Nanobody substitutions against a putative VirB7 lipoprotein

The target is a protein from Ignavibacteriota annotated as the putative type IV secretion system lipoprotein VirB7.

Target sequence, possibly a single domain of the protein: MKRIILLLFALLLVTSCSKKEEKFEAFGAEAFAFDIGDGTAEVNATVRVKGFTQTEKDNIYKAAVAYEVDLVKPDSTIRKSVFKFIQKDEKNEPINDVALDTQFSLDSTYKAGTYTLIYRIADKNSDNTLETKVNFDLEW

The binder is a nanobody, starting from this sequence: QVQLQESGGGLVQPGGSLRLSCAASGSISSIRFMGWYRQPPGKQREWVATITSNGQINYADSVKGRFAISRDNAKNTVYLQMNDLKPEDTAVYYCNATRFGSLSWGQGTQVTVSS

Modelled complex:
């Protein structure tokens, strides 16, 4: 009798612990460069974020996530702010994650090699920020 | 595969306006980015404008304030409104659509700005 009650109480505690706040974090980073064949390359990237604060009113959920992307060249020099946006999502249900889509072009002065995108990400509904990186290769 | 069909090119006087359209069909649910490029006579293709699936818009410096890209998701169509056209805007304009791992191009539409 007491052991059964203790097991049920422990199960309730476990389920309560699973309701902890979700951490503001990035995942699913992908980046590609496409040689267009005319002396330019198109860079396409995405990063997903979760654990942002969202507002709710009348079952309408809103998220706002700002991001700014810097480009690290193979020689380690940095071209700042190749892409900047505030992604705003709105749904009739809680928002699980937000995609931070990115596109820009490189001309033929950019050497072949490995490049790094640095995402500087801010949740507009809290003080939370994060930084994440994704690599891509450029070949001509 | 994604198929792109451009329309709306033509001859216009300096200071005039044109609106280009690019209708997408086929495997359109996977499109991440759509945009416009142009190839001026005797030059390489250059980027003009991009719109992402999330609605982010970017422009080349040479067209900022004069060109406007927009998207009609119900029609799977991207537009390029070109205002205050100049002779240097003369080019074949290409629409593109990007999915991760692939690009699709339209056949191009000619824009000529001449007095």
């Amino acid at each position: 009798m007491k052991r059964i009650i203790l097991l049920l109480f422990a199960l309730l505690l476990v389920t309560s612990c699973s309701k902890k706040e979700e951490k503001f974090e990035a995942f699913g980073a992908e980046a590609f460069a496409f040689d267009i064949g005319d002396g330019t390359a198109e860079v396409n990237a995405t990063v997903r974020v979760k654990g942002f604060t969202q507002t709710e009113k009348d079952n309408i959920y809103k998220a706002a996530v700002a991001y700014e992307v810097d480009l690290v060249k193979p020689d380690s020099t940095i071209r700042k702010s190749v892409f900047k946006f505030i992604q705003k999502d709105e749904k009739n249900e809680p928002i699980n994650d937000v995609a931070l889509d990115t596109q820009f072009s490189l001309d033929s002065t950019y050497k072949a090699g490995t490049y790094t995108l640095i995402y500087r990400i801010a949740d507009k509904n809290s003080d939370n920020t994060l930084e994440t990186k994704v690599n891509f290769d450029l070949e001509w | 595969q994604v198929q792109l069909q451009e329309s709306g090119g033509g001859l216009v006087q300096p200071g005039g306006s044109l609106r280009l359209s690019c209708a997408a069909s086929g495997s359109i649910s996977s499109i991440r980015f759509m945009g416009w490029y142009r190839q001026p006579p005797g030059k390489q293709r250059e980027w003009v404008a991009t719109i992402t699936s999330n609605g982010q818009i970017n422009y080349a410096d040479s067209v900022k304030g004069r060109f406007a890209i927009s998207r009609d998701n119900a029609k799977n169509t991207v537009y390029l409104q070109m205002n205050d056209l100049k002779p240097e805007d003369t080019a074949v304009y290409y629409c593109n659509a990007t999915r991760f791992g692939s690009l699709s191009w339209g056949q191009g539409t000619q824009v000529t700005v001449s007095s």

The site lies mainly on target strands, which present aromatic side chains (Phe32, Phe34, Tyr67, Phe83, Phe85), acidic ones (Glu30, Glu42, Asp101), the basic Arg48 and several neutral polar groups. A loop from Ile36 to Asp38 completes it. Numbering is sequential along each chain and follows no antibody scheme.

All structures and binding effects here are computed, not measured. Each round makes one substitution in the incumbent, the best nanobody so far, and compares the result with it.

1. What does F100H in CDR3 do to the starting design? Predicted binding stays about the same. Histidine offers a smaller, more polar ring than phenylalanine, but neither nanobody can be placed reliably on the target, so there are no trustworthy contacts to compare. The starting design remains the incumbent.

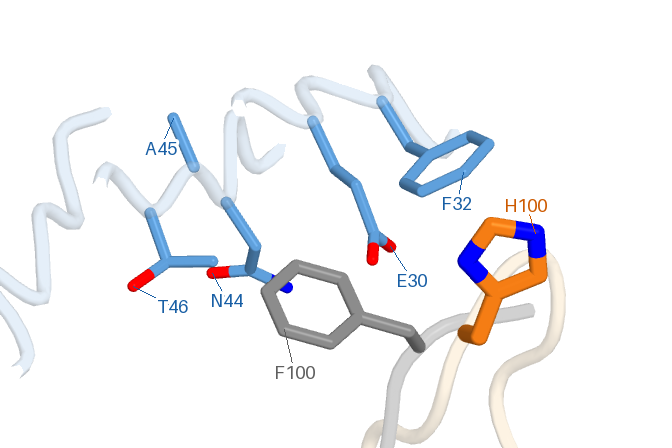
F100H near target Glu30, Phe32 and Asn44, with the old side chain gray, the new one orange and target residues blue, as in all the close-ups. In every panel, a dashed line is a polar contact in that particular model; the discussion ignores those that don't recur across predictions.

2. How does L103G, also in CDR3, fare? Predicted binding is weaker, and the substitution is dropped. Glycine removes a hydrophobic side chain and loosens the backbone. With both binding modes uncertain, there is no telling whether either effect matters.

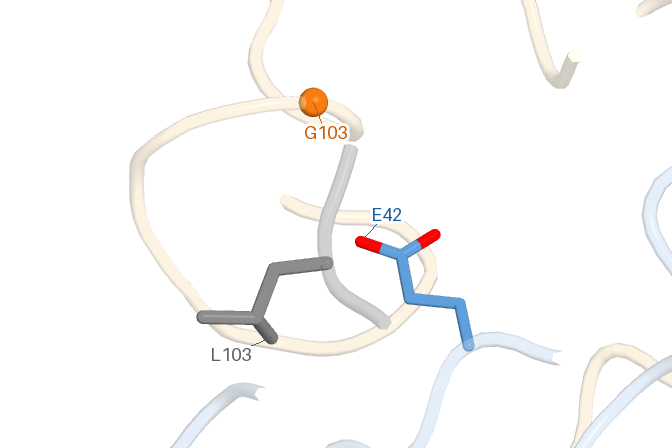
L103G and target Glu42, with the old binder laid onto the new pose.

3. What follows from T98G in CDR3? The variant is predicted to bind more weakly and is set aside. It gives up threonine's hydroxyl and methyl groups, but its position on the target is as doubtful as the incumbent's, so no lost contact can be identified.

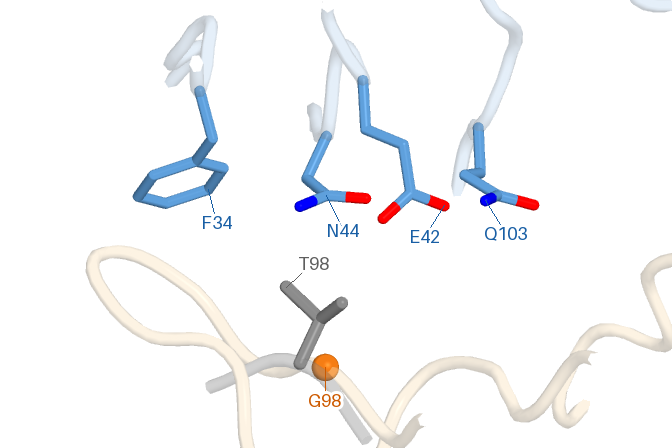
T98G with target Phe34, Glu42, Asn44 and Gln103.

4. What is the effect of N54D in CDR2? Weaker binding is predicted, so Asn54 stays. Aspartate keeps asparagine's shape while losing a hydrogen-bond donor and adding negative charge. That could be awkward at a site with several acids, although neither model is dependable enough to show it.

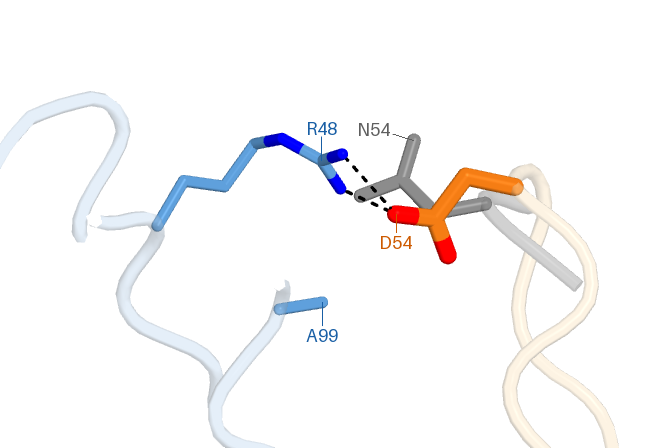
N54D with target Arg48 and Ala99, the old binder laid onto the new pose.

5. How does L103K in CDR3 compare with the incumbent? Its predicted binding is weaker, and it is not kept. A flexible, positively charged side chain replaces a branched hydrophobic one. The placement is still unresolved, leaving the result without a structural explanation.

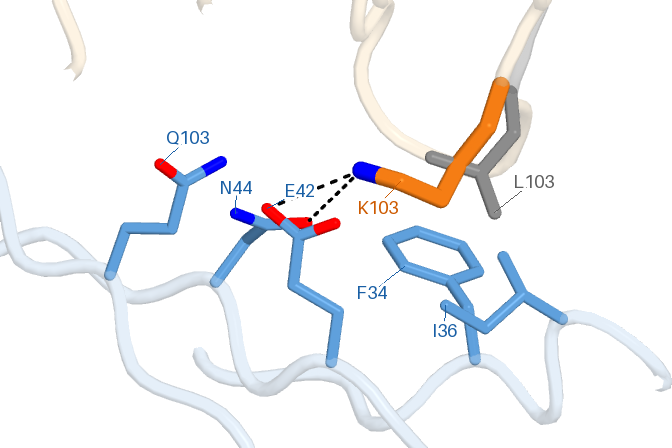
L103K with target Phe34, Ile36, Glu42 and Asn44.

6. What happens with F33T in CDR1? The prediction is for weaker binding, so the nanobody keeps Phe33. Threonine has much less surface for packing than an aromatic ring, but that is only a possible cause, since neither design docks convincingly.

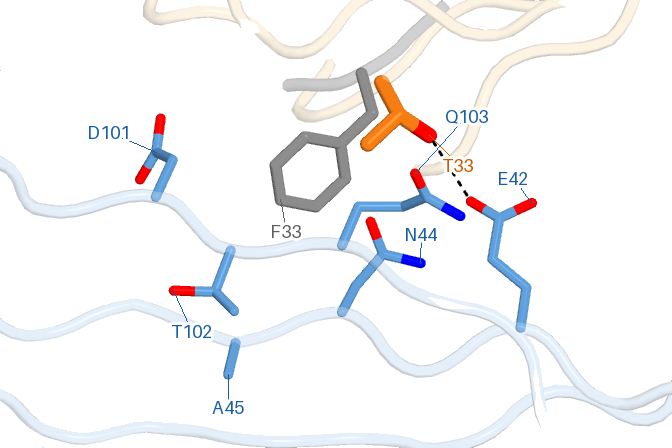
F33T with target Asn44, Ala45, Asp101, Thr102 and Gln103.

7. Where does L103M in CDR3 leave the design? Predicted binding is weaker here too. Methionine preserves leucine's hydrophobic character and approximate size, and the uncertain models cannot say why it falls short. The starting design is still the incumbent.

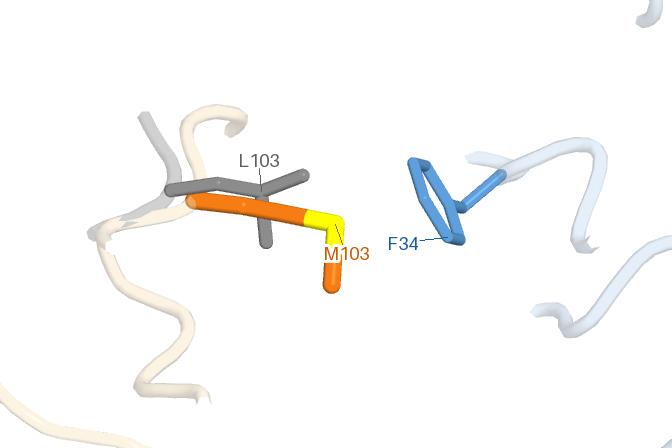
L103M and target Phe34, with the old binder laid onto the new pose.

8. What does F100S in CDR3 bring? Predicted binding is much stronger, and this variant becomes the incumbent. The nanobody now takes a well-defined position, with Ser100 hydrogen-bonded to the target's Glu30. Histidine at this position gave no such improvement, which suggests that small size matters along with polarity: a short hydroxyl side chain may fit where a ring does not.

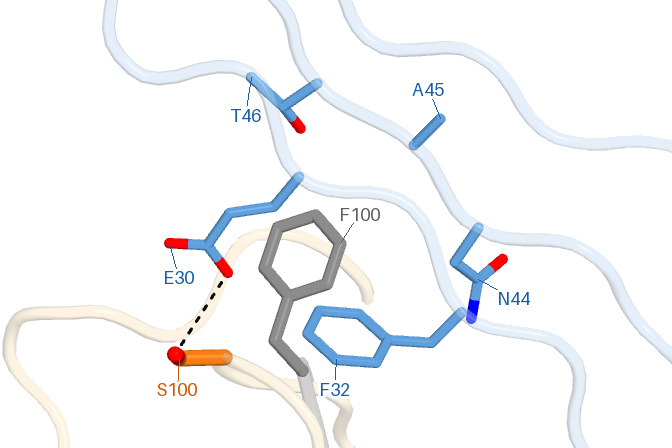
F100S with target Glu30, Phe32, Asn44 and Thr46.

9. What comes of N96D at the base of CDR3? Much weaker binding is predicted, and the variant is discarded. The incumbent's Asn96 only grazes the target's Glu42, yet with aspartate the complex can no longer be modelled reliably. Repulsion between neighboring carboxylates is a plausible reason, so even a marginal contact may restrict which charge a position can carry.

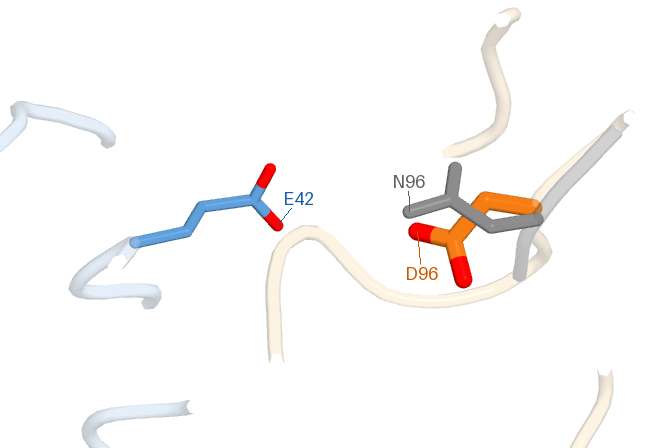
N96D and target Glu42, with the variant laid onto the earlier design's pose.

10. How does the nanobody respond to Q56T in CDR2? Its predicted binding is much weaker, so the incumbent stands. Gln56 rests against the target's Phe85, whereas the threonine variant has no dependable binding mode. The shorter side chain probably lacks the reach to cover that ring.

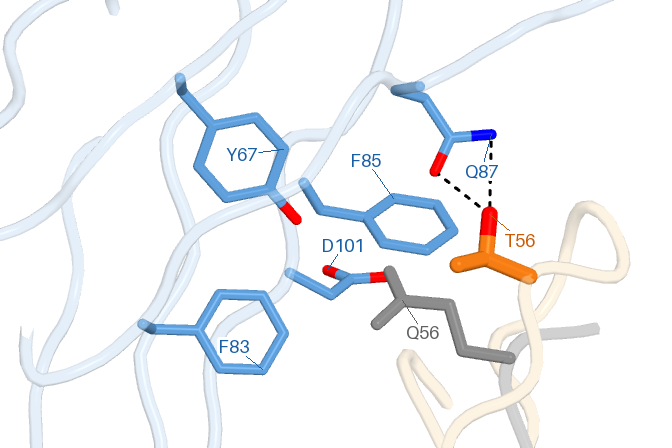
Q56T with target Tyr67, Phe83, Phe85 and Gln87.

11. What does R32I in CDR1 do? The variant is predicted to bind much more weakly and is dropped. The incumbent's Arg32 forms a salt bridge with the target's Asp101, despite lying near the like charge of target Arg48. With isoleucine, the placement becomes uncertain. This short, branched side chain removes the possible repulsion but seems to offer nothing in place of the salt bridge.

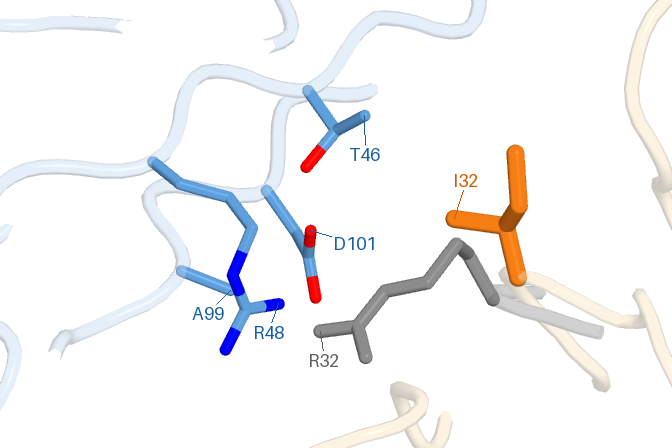
R32I with target Thr46, Arg48, Ala99 and Asp101.

12. What about R32W at the same CDR1 position? Predicted binding is essentially unchanged, and the incumbent keeps its arginine. Tryptophan forgoes the salt bridge and lies across target Glu30, Phe32, Asn44, Ala45 and Thr46. Elsewhere, the nanobody loses hydrogen bonds from its Gln44 to the backbone of target Gly37 and from its Thr98 to target Asn44, and its Asn54 stops packing against target Gln87. The broad indole surface appears to offset these losses, so a positive charge is not the only workable option.

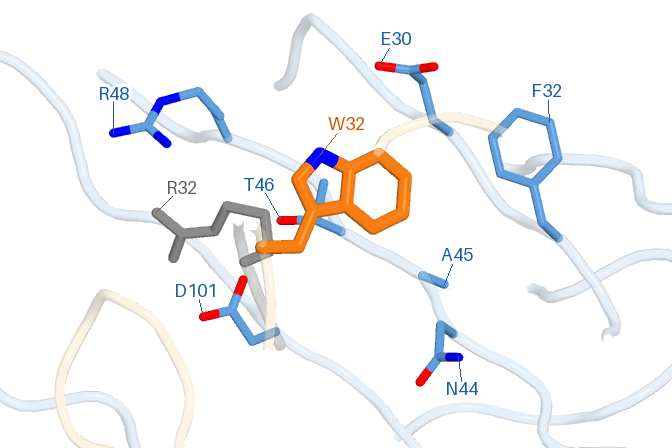
R32W with target Glu30, Phe32, Thr46, Arg48 and Asp101.

13. How does R32Y in CDR1 turn out? Predicted binding is much weaker, and Arg32 again stays. Tyrosine hydrogen-bonds to target Glu30 and packs against it and target Thr46, while the nanobody's Asn54 gains contact with target Ala99. However, the salt bridge is gone, the nanobody's Phe33 leaves target Thr102 and Gln103, and its Thr98 no longer packs against target Asn44. Tyrosine covers less of the site than tryptophan, apparently too little to compensate.

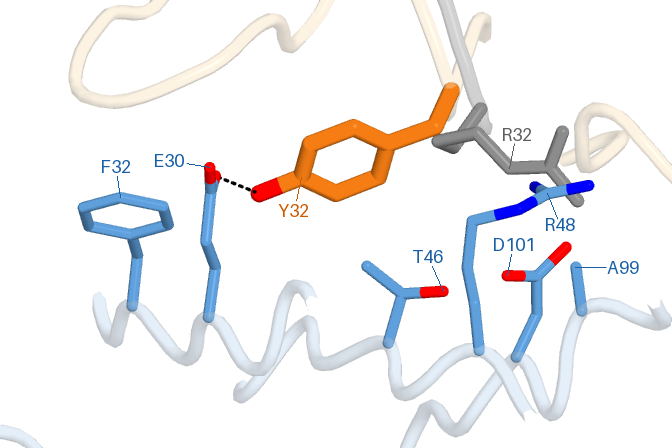
R32Y with target Glu30, Thr46, Arg48 and Asp101.

14. What is the result of Q56Y in CDR2? Much stronger binding is predicted, and the new incumbent carries Tyr56 along with Ser100. Where glutamine packed only against target Phe85, tyrosine also reaches target Phe83. The nanobody's Arg32 gains packing against target Asp101, its Phe33 meets target Ala45, and its Asn54 hydrogen-bonds to target Tyr67, although its Gln44 loses the hydrogen bond to target Gly37. Taken with the threonine result, this suggests that the aromatic patch rewards reach and a broad, flat surface.

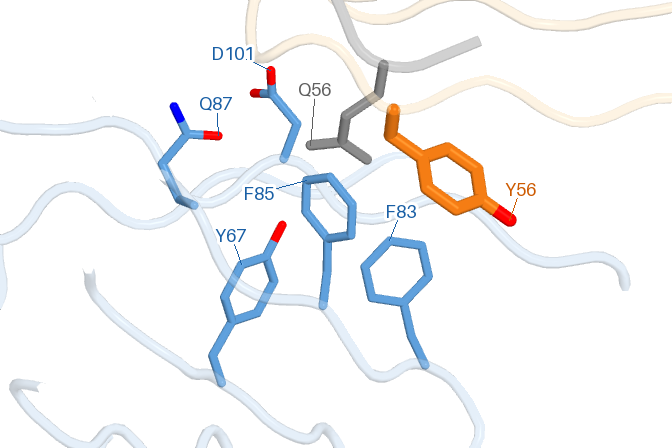
Q56Y with target Tyr67, Phe83, Phe85 and Gln87.

15. What does N54G in CDR2 change? Predicted binding holds about level, and the incumbent is retained. Its Asn54 hydrogen-bonds to target Tyr67, Gln87 and the Ala99 backbone, packs against target Gln87 and Asp101, and bonds to the latter through its own backbone. Glycine makes just a backbone hydrogen bond to target Gln87. The contacts do not explain why so little is lost; perhaps the asparagine's bonds barely repay the cost of shedding water.

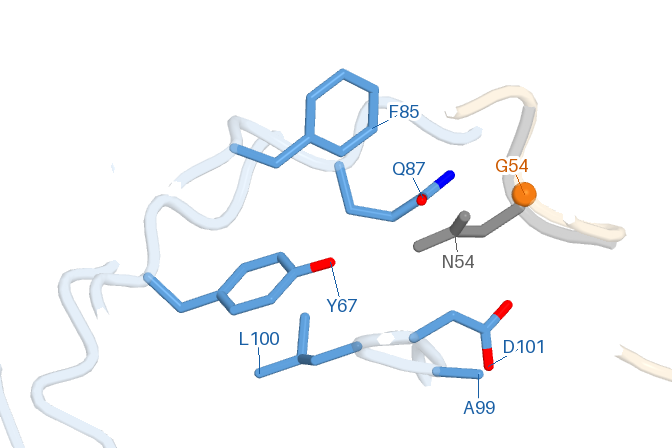
N54G with target Tyr67, Phe85, Gln87, Ala99 and Asp101.

16. How does L103R in CDR3 perform? Predicted binding is stronger, and Arg103 joins Ser100 and Tyr56 in the incumbent. Arginine keeps leucine's packing against target Phe34 and adds a salt bridge to target Glu42. The nanobody's Gln44 now packs against target Gly37, and its Ser53 backbone hydrogen-bonds to target Asp101. Meanwhile, its Tyr37 leaves target Ile36 and its Thr98 loses the hydrogen bond to target Asn44. Arginine's long chain and flat, charged tip seem suited to a ring beside an acid. Lysine gave weaker predicted binding in round 5, but in a poorly placed design, so the difference could reflect either the side chain or the background.

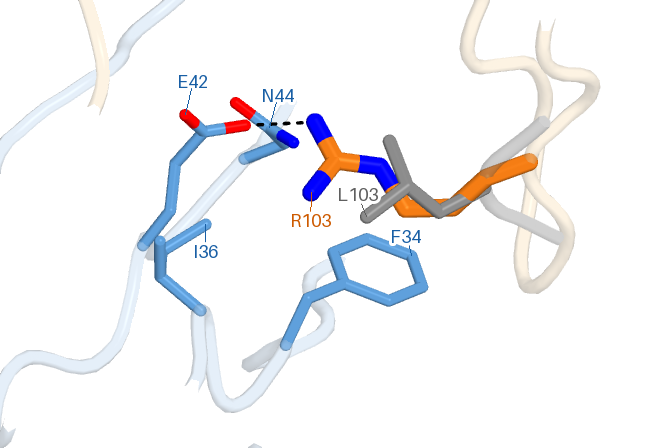
L103R with target Phe34, Ile36, Glu42 and Asn44.

17. What does T52N in CDR2 do? Predicted binding becomes much weaker, so Thr52 stays. Threonine packs against target Asp101, which asparagine scarcely reaches. The nanobody's Arg32 moves away from target Arg48, gaining a salt bridge to target Glu30 and contact with target Thr46, and its Tyr37 regains target Ile36. Its Phe33, however, loses target Asn44 and Ala45. The compact threonine may help seat CDR1 and CDR2 in a way that the new contacts cannot replace.

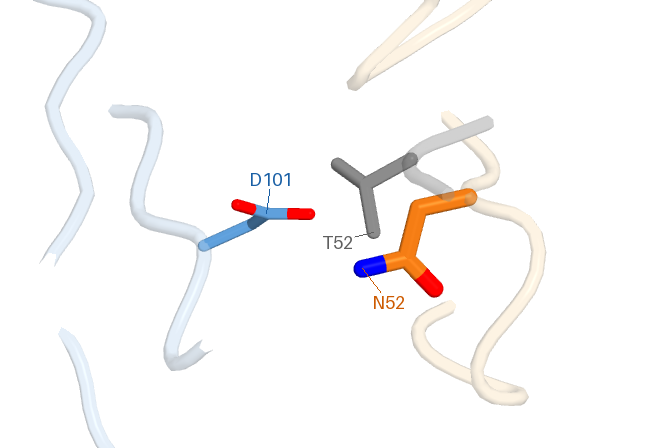
T52N with target Asp101.

The best design overall is the one from round 16, carrying Q56Y, F100S and L103R. It has a confidently modelled interface and much stronger predicted binding than the start.

Final sequence: QVQLQESGGGLVQPGGSLRLSCAASGSISSIRFMGWYRQPPGKQREWVATITSNGYINYADSVKGRFAISRDNAKNTVYLQMNDLKPEDTAVYYCNATRSGSRSWGQGTQVTVSS

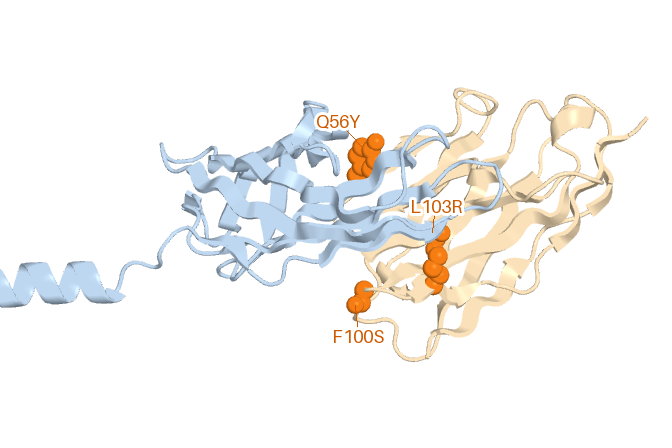
The whole final complex, with the target pale blue, the binder pale orange and the side chains that differ from the start as orange spheres.

For this target, the predictions favor a small hydroxyl side chain at nanobody position 100, facing target Glu30; an aromatic ring at 56, covering target Phe83 and Phe85; and, with those in place, arginine at 103, spanning target Phe34 and Glu42. Around target Asp101, they favor the nanobody's compact Thr52 and salt-bridging Arg32, with tryptophan a comparable alternative at 32. The nanobody's Phe33 lies across the middle of the site, and its retreat accompanies large predicted losses in rounds 13 and 17. Framework residues Tyr37 and Gln44 add hydrogen bonds to target Glu42 and Gly37, respectively, though neither position is tested.

The predictions argue against phenylalanine or histidine at nanobody position 100, the shorter threonine at 56, isoleucine or tyrosine at 32, asparagine at 52, and an acid at 96 beside target Glu42. Position 54 accepts glycine despite the asparagine's extensive contacts, while the evidence against aspartate there rests on uncertain models.